# Designing a minibinder against carboxyvinyl-carboxyphosphonate phosphorylmutase

This site on bacterial carboxyvinyl-carboxyphosphonate phosphorylmutase posed a problem of mixed chemistry. Its loops and helices placed arginines close to acidic side chains, so a charged binder residue could meet attraction and repulsion at once. Beside them lay a nonpolar patch built largely from small residues.

Target sequence: MSTAVPAPLRDLIGVDGGLLLPGVANALTARIAEDLGFRAVYITGAGVANTFLGLPDIGLLSLTEMAAHVGAISDAVDVPVIVDADTGFGNAISVVRTVRLLEKAGACGIQLEDQVAPKRCGHFEGQKVIPSAEMRQKIRAATESRRSENTLIIARTDARAEHGLSEALDRAAAYAEAGADVLFIEGLRSRDELAEAGAALPGVPKLANMVEGGKTPLLAREDLLAMGYSILLYANAAMQGAIHGAQKVLAGLRDAGSLGPVLDDLTPWHERQRLVRRDDFNDLDKRYQAE

Starting 88-residue minibinder: GVIDDGWRVRIEINDPGYVPRVSTVRRVMEDGRNRYVLKLVVRDAKGRIVAVYRFFSTEEDAEVIEATVEFIAPDGSRLYVRVRAERL

Backbone model:
Amino acid sequence: MSTAVPAPLRDLIGVDGGLLLPGVANALTARIAEDLGFRAVYITGAGVANTFLGLPDIGLLSLTEMAAHVGAISDAVDVPVIVDADTGFGNAISVVRTVRLLEKAGACGIQLEDQVAPKRCGHFEGQKVIPSAEMRQKIRAATESRRSENTLIIARTDARAEHGLSEALDRAAAYAEAGADVLFIEGLRSRDELAEAGAALPGVPKLANMVEGGKTPLLAREDLLAMGYSILLYANAAMQGAIHGAQKVLAGLRDAGSLGPVLDDLTPWHERQRLVRRDDFNDLDKRYQAE
Amino acid sequence: GVIDDGWRVRIEINDPGYVPRVSTVRRVMEDGRNRYVLKLVVRDAKGRIVAVYRFFSTEEDAEVIEATVEFIAPDGSRLYVRVRAERL
């Protein structure tokens, strides 16, 4: 159980060397990230849709399902939790409720995007965005309804795909003026575009997302920092690693009818129990036993 | 100039081709303390936003907020902006 008060997320994004941010879809992965020394975690909308529902990330998760994930993850770790809140689950009035609910569930950062609902994956053709004026009102609603200034609002734009980099940058500027704490331009197509976006709008932290199989080139932390990004998100790496591991182990089990051939691919029982803090709960059980 | 929150704002910039403006000075609760947040927006001659800065007052119930920022504009110009906000 978490007993520490986390450092404000705002302080972590200002640290020299930036914030290396892993995507997680559940509490166990969040504990692994914290155990490895990551200072914050990002609850990926794609990760939750894929792992919880077994479905694509096209707007099928409800606000209440996402809030439950935020609650479980924030209870499991001491580090700040950032949540992908999709389009805000409705219009600007809905965003008021969304922000209050997710903040209450434990989110220290809340991401909103300007895609048209129903959402399409950010790397597919045919993405459309809502008018900039509408998104600006959602951002205002988010920043005015949060109970803490330390709950960061991350404004994501998906405009690059249909409208080009110049429009995406204009939208990012407008969202920063509306109150966004962090800017996230999704779908950048080259190293040059990443560099241009990273250098834009000094004074506002920028987030870069690195996803295997997407259209954005995969760059290392050092390159992204040199370009001006302060939040370096690897949204799907842990989930894709978990898929790979599960496929390998289950294929071996299928083929052999036993665990012998895959034992070296398994996390040992004691390590698993350490990660889920079994001993802490054994201590609580002793503490609360009736005589 | 004077803004509606009872603050007199003075802004200096080293390049008249850019227009700095303080759009708000807002009271916020942060870590159990009242602070002021000042938002500086800098636009180029065409009205495009080239920078946005937020400053938090250093002291609770501050009567003066001062900030200086330096940045490179998209055209390569080095800009220096100094803001002083005084509570009336």

The binder met this surface mainly through its β-strands. Each variant was made from the running best and compared with it. All structures and binding effects described here were computed, and none was tested in the laboratory.

## The binder's fifth and sixth strands

The binder swap Phe56Tyr was computed to be unfavorable in the starting design. Phenylalanine had rested against target Arg10 and Glu149, whereas the tyrosine could not be placed reliably, leaving no contacts to explain the result. The start remained the running best.

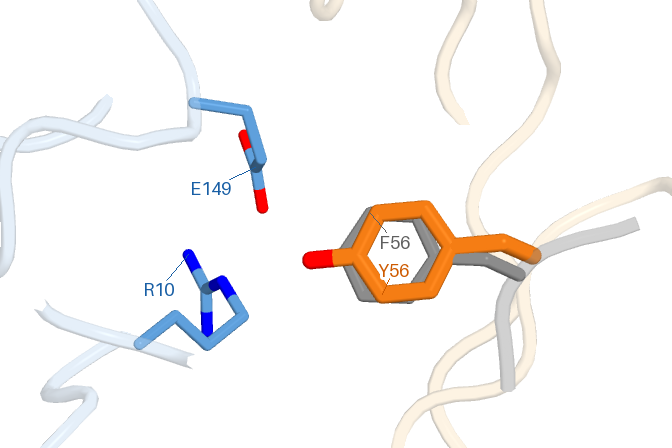
Phe56Tyr beside target Arg10 and Glu149, with the old side chain in gray, the new one in orange and target residues in blue. These views use one predicted model apiece and draw its polar contacts as dashes; the text counts only contacts that most of the models share.

With Phe71Tyr, the modelled interaction got much weaker, and the swap was dropped. The binder's Phe71 had lain against target Pro202, but the tyrosine's position was uncertain. A hydroxyl may have been costly to accommodate beside the nonpolar proline ring.

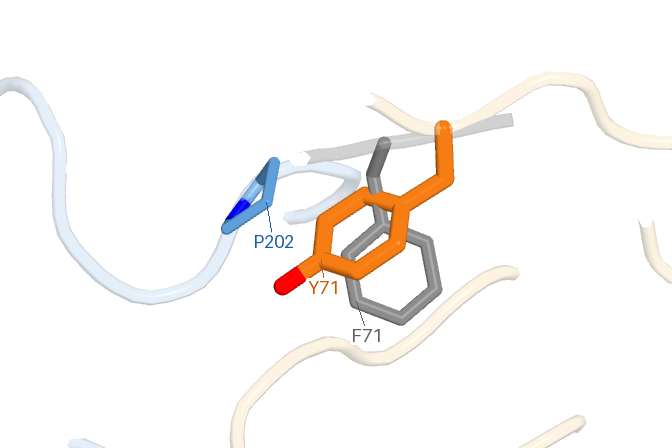
Phe71Tyr beside target Pro202.

Arg54Lys was computed to be favorable and gave a new running best. Lysine kept the salt bridge to target Asp181 and added a hydrogen bond to the backbone of target Gly179. The arginine had sat near the target's positive Arg10 and Arg146, while lysine was close only to Arg146, so reduced repulsion may also have helped.

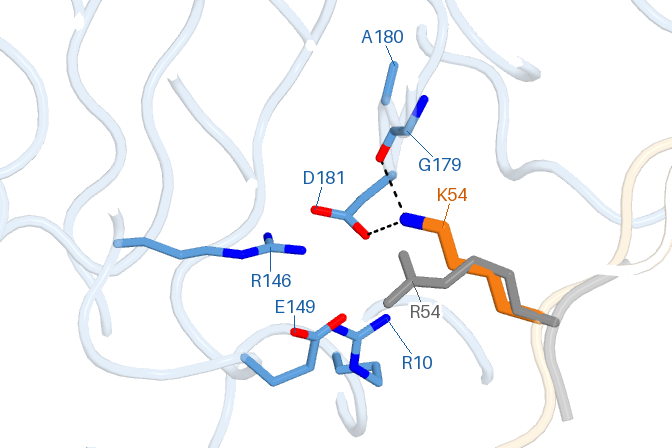
Arg54Lys among target Arg10, Arg146, Gly179 and Asp181.

Ala51Val made the modelled interaction much weaker and was set aside. Alanine had only grazed target Leu201 and Pro202. Valine pressed against Pro202, but the binder's Tyr53 lost its own contact with that proline, suggesting that the branched side chain disturbed a close fit.

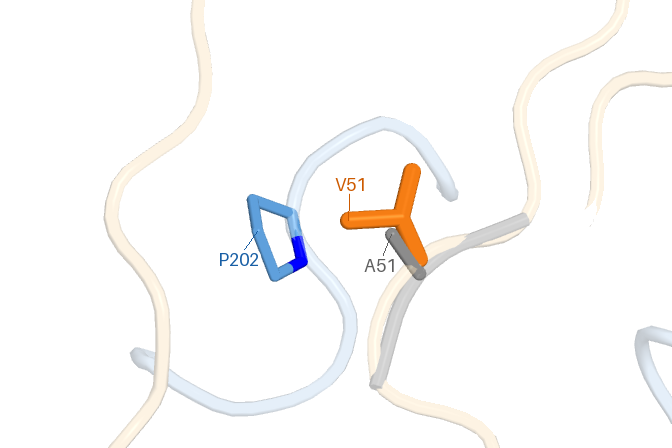
Ala51Val next to target Pro202.

Phe56Tyr, now made alongside Lys54, strengthened the modelled interaction and was carried forward. The ring still lay against target Arg10 and Glu149, and the tyrosine formed hydrogen bonds to both. Only binder position 54 differed from the earlier attempt, so lysine probably left room or a better charge environment for the hydroxyl.

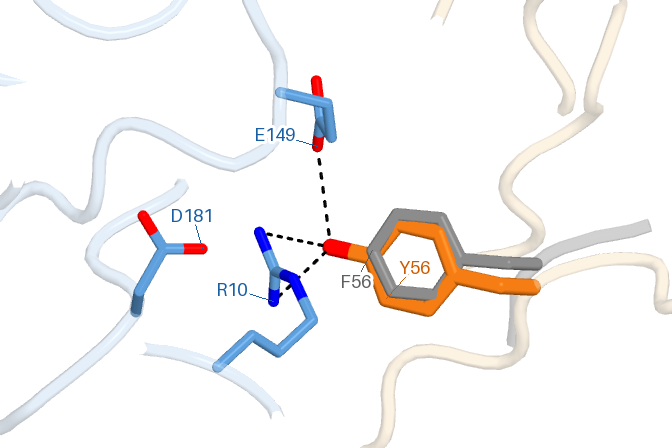
Phe56Tyr with target Arg10, Glu149 and Asp181.

## Around target Pro202 and the Glu177 helix

Arg48Gln + Phe71Leu was computed to be strongly unfavorable, and neither swap was kept. Binder Arg48 had made no lasting contact, and glutamine merely brushed target Asp170. Leucine scarcely reached target Pro202, where phenylalanine had packed. Binder Ala51 also lost its packing with Pro202, as did binder Val37 with target Glu149. Losing the aromatic ring was a plausible cause, although the swaps were not tested separately.

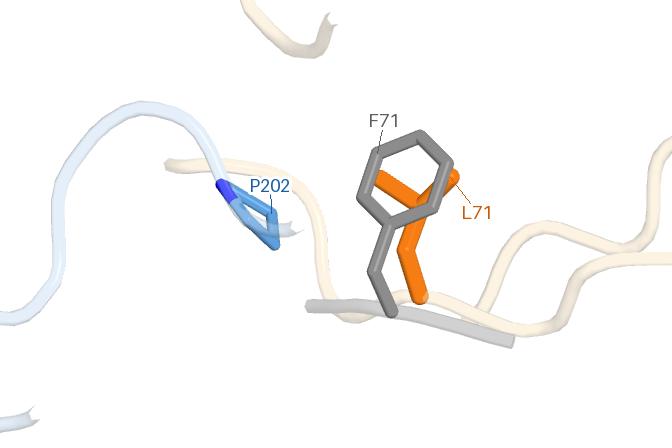
Phe71Leu beside target Pro202.

The modelled interaction got much weaker with Ile49Leu, so isoleucine stayed. From its binder loop, isoleucine had spanned target Ala173 and Glu177. Leucine kept Ala173 but traded Glu177 for target Leu201, and binder Val52 lost contact with target Ala176. Since the two side chains are isomers, shape appeared to matter beyond hydrophobicity.

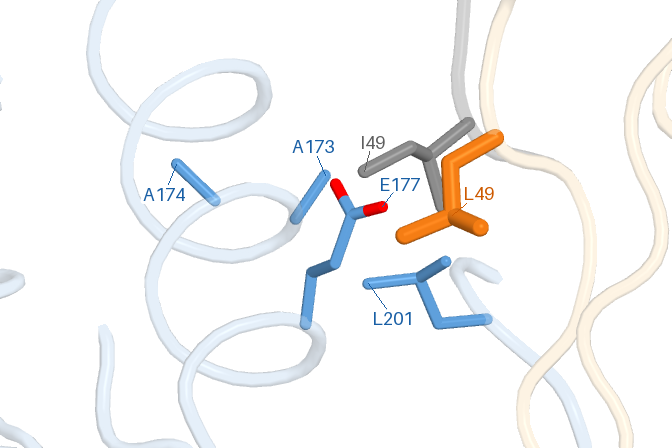
Ile49Leu among target Ala173, Glu177 and Leu201.

Asp4Val + Lys39Gln was computed to be favorable, and both swaps entered the running best. Binder position 4 had no persistent target contact in either form, and glutamine kept lysine's hydrogen bond to the backbone of target Glu177. Elsewhere, binder Glu30 gained hydrogen bonds to target Ser148 and the Glu149 backbone, while binder Val37 lost its packing against Glu149. The gain could not be assigned to either swap alone.

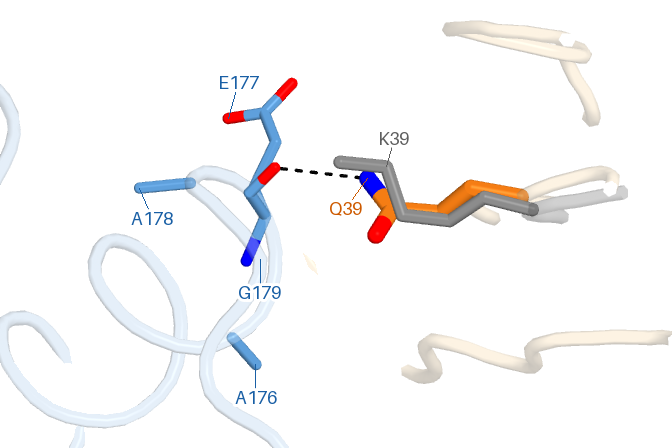
Lys39Gln near target Ala176, Glu177 and Gly179.

## Outlying positions and flanking salt bridges

Glu66Asp left the modelled interaction essentially unchanged and was not adopted. Neither acid, on the binder's sixth strand, engaged the target steadily, which probably made side-chain length unimportant.

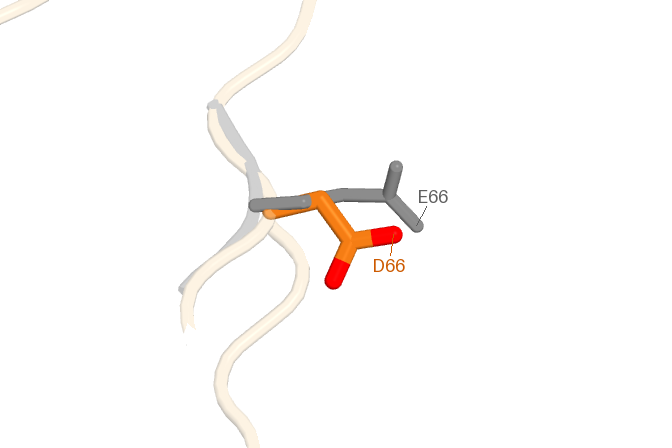
Glu66Asp, with no target residue near enough to draw.

Trp7Phe + Arg26Lys was computed to be roughly neutral, leaving the running best as it was. Neither aromatic residue at binder position 7 held a target contact. On the third strand, Lys26 preserved the salt bridge to target Glu149, stayed near the like charge of target Arg146 and added a hydrogen bond to the backbone of target Thr143.

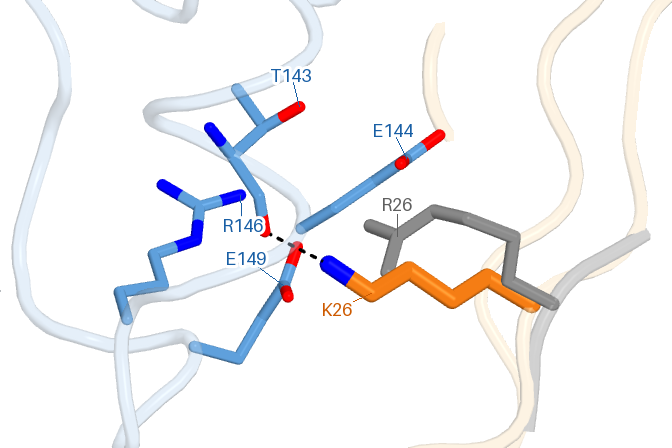
Arg26Lys with target Thr143, Arg146 and Glu149.

Arg43Thr, on the fourth strand, made little difference to the modelled interaction and was not retained. The salt bridge to target Glu177 disappeared, but binder Arg21 formed one instead. Binder Arg26 exchanged its bridge to target Glu149 for a hydrogen bond to the target's Thr143 backbone. Binder Met29 gained a backbone hydrogen bond with Glu149, while binder Glu30 lost its bonds to target Ser148 and Glu149. These gains and losses may have cancelled out.

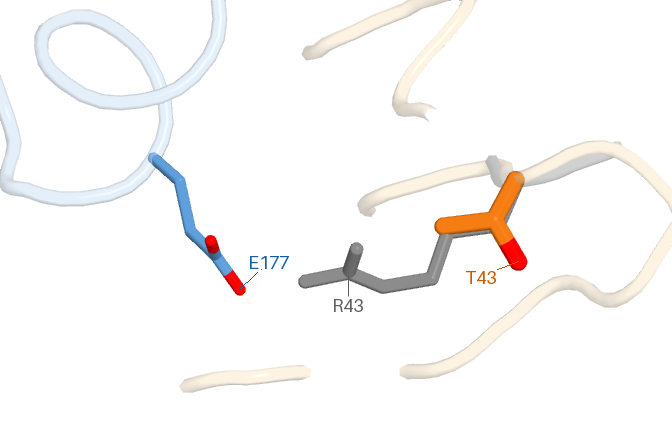
Arg43Thr beside target Glu177.

Arg26Lys alone was also computed to be about neutral, and arginine stayed. This time lysine only skimmed target Thr143 and Glu144, giving up both the salt bridge to target Glu149 and the proximity to target Arg146. Attraction and repulsion at this position may have been nearly balanced.

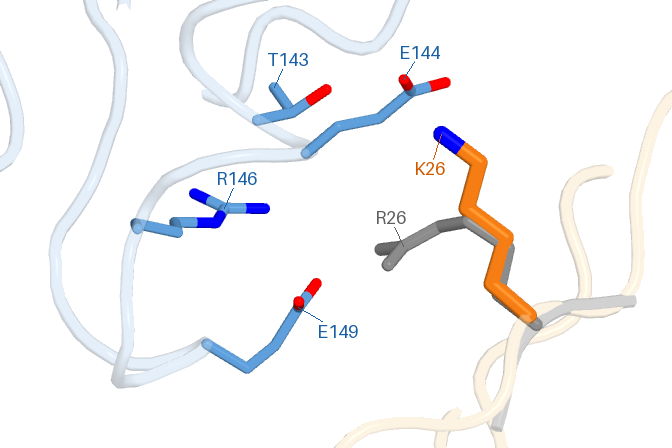
Arg26Lys near target Thr143, Glu144, Arg146 and Glu149.

## The target loop around Glu149

Val37Phe weakened the modelled interaction and was discarded. Like valine, the larger ring on the binder's fourth strand made only glancing contact with target Glu149. Binder Glu30 lost its hydrogen bonds to target Ser148 and the Glu149 backbone, so the added bulk seemed to unsettle a neighbor without improving packing.

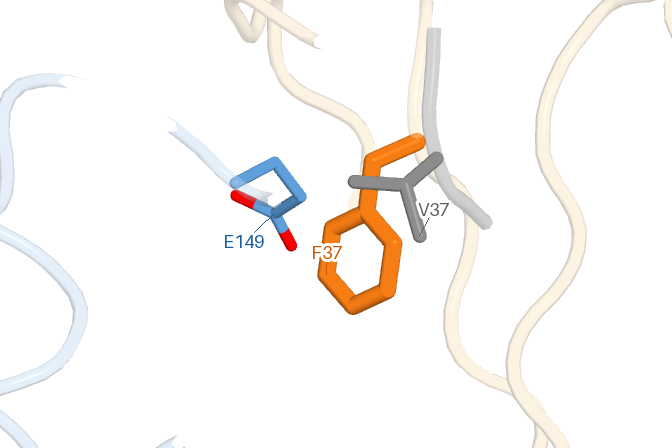
Val37Phe beside target Glu149.

Glu30Leu was computed to be favorable and joined the running best. The binder's glutamate had lain against target Ser148 and Asn150, hydrogen bonding to both and to the Glu149 backbone. Leucine simply packed against Glu149, but binder Met29 gained a backbone-to-backbone hydrogen bond with that residue, and binder Asp31 bonded to Asn150. The third strand may thus have settled better along the target loop.

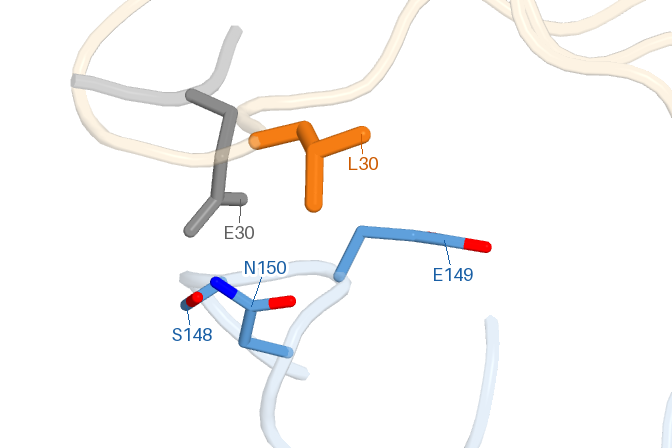
Glu30Leu with target Ser148, Glu149 and Asn150.

## The binder's loops and third strand

With Ile49Gln the modelled interaction got weaker, and the running best stood. Glutamine still touched target Ala173 and formed a hydrogen bond to target Glu177, against which binder Gln39 now packed. As with leucine, position 49 itself no longer packed against Glu177, and the new bond apparently did not make up for that fit.

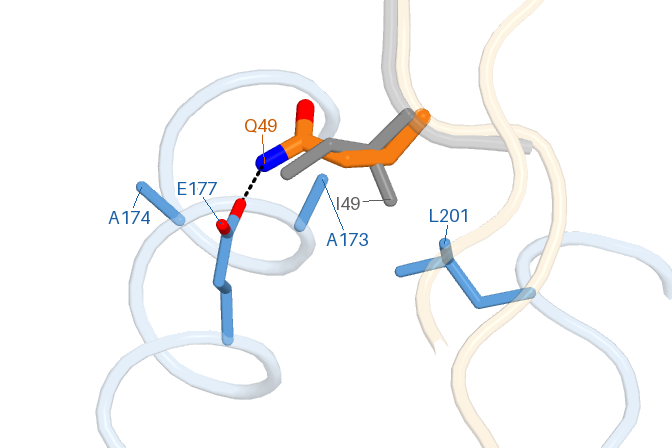
Ile49Gln among target Ala173, Glu177 and Leu201.

Val28Lys was computed to be unfavorable and was left out. Lysine kept valine's packing against target Glu149 and added a hydrogen bond to the backbone of target Thr143, while binder Arg26 was no longer near target Arg146. These contacts did not explain the decline, though valine's greater preference for β-strands might have contributed.

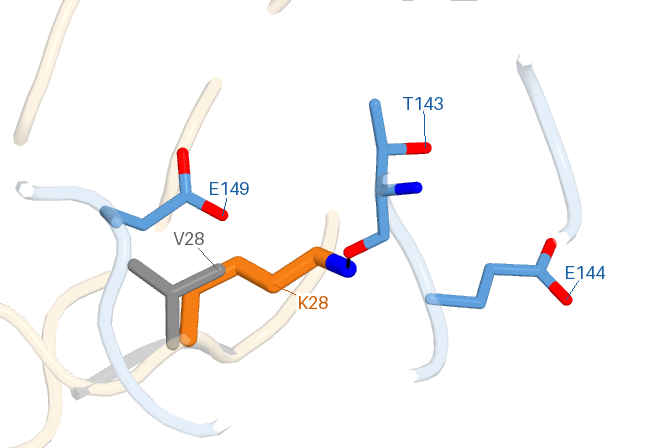
Val28Lys near target Thr143, Glu144 and Glu149.

After Thr58Asp, the modelled interaction was about as strong as before, so threonine remained. This binder loop position formed no stable target contact with either side chain.

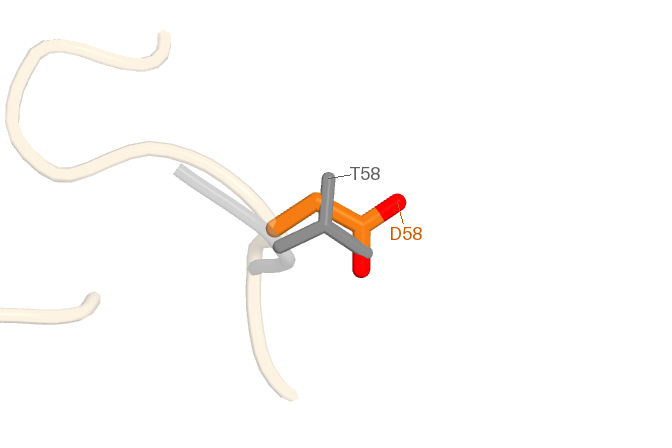
Thr58Asp, with no target residue close enough to show.

## The interface as a whole

The overall best design carried Asp4Val + Glu30Leu + Lys39Gln + Arg54Lys + Phe56Tyr. Its modelled interaction was much stronger than that of the start, and its interface was predicted with confidence.

Final sequence: GVIVDGWRVRIEINDPGYVPRVSTVRRVMLDGRNRYVLQLVVRDAKGRIVAVYKFYSTEEDAEVIEATVEFIAPDGSRLYVRVRAERL

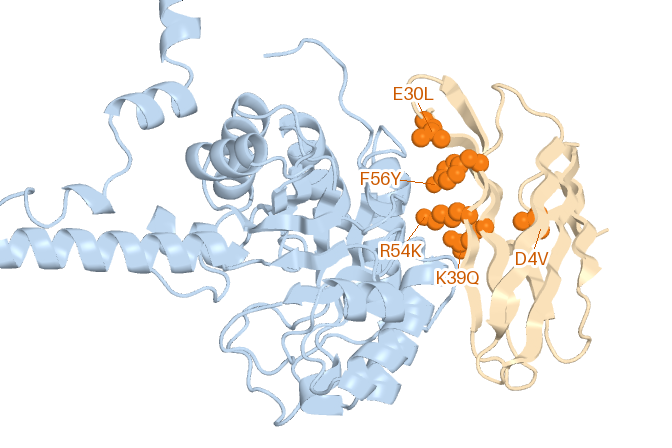
The final complex, with the target in pale blue, the binder in pale orange and side chains that differ from the start as orange spheres.

On the nonpolar patch, the predictions favored closely matched shapes: binder Ile49 against target Ala173 and Glu177, and binder Phe71 and a small Ala51 beside target Pro202. Binder Val52 and Tyr53, which were never varied, completed this surface over target Ala176 and Pro202 to Val204.

On the charged side, they favored lysine at binder position 54 for target Asp181 and Gly179 and, with that lysine present, tyrosine at 56 for target Arg10 and Glu149. Nonpolar binder Val28 and Leu30 suited Glu149, flanking the backbone hydrogen bond from Met29. Binder Gln39 bonded to the target's Glu177 backbone, though its benefit was seen only together with Val4. Binder positions 7, 26, 43, 58 and 66 tolerated the swaps tried.

The predictions argued against extra bulk at binder positions 37 and 51, lysine at 28, leucine or glutamine at 49, and tyrosine or possibly leucine at 71. An added hydrogen bond was not by itself a dependable sign of stronger predicted binding.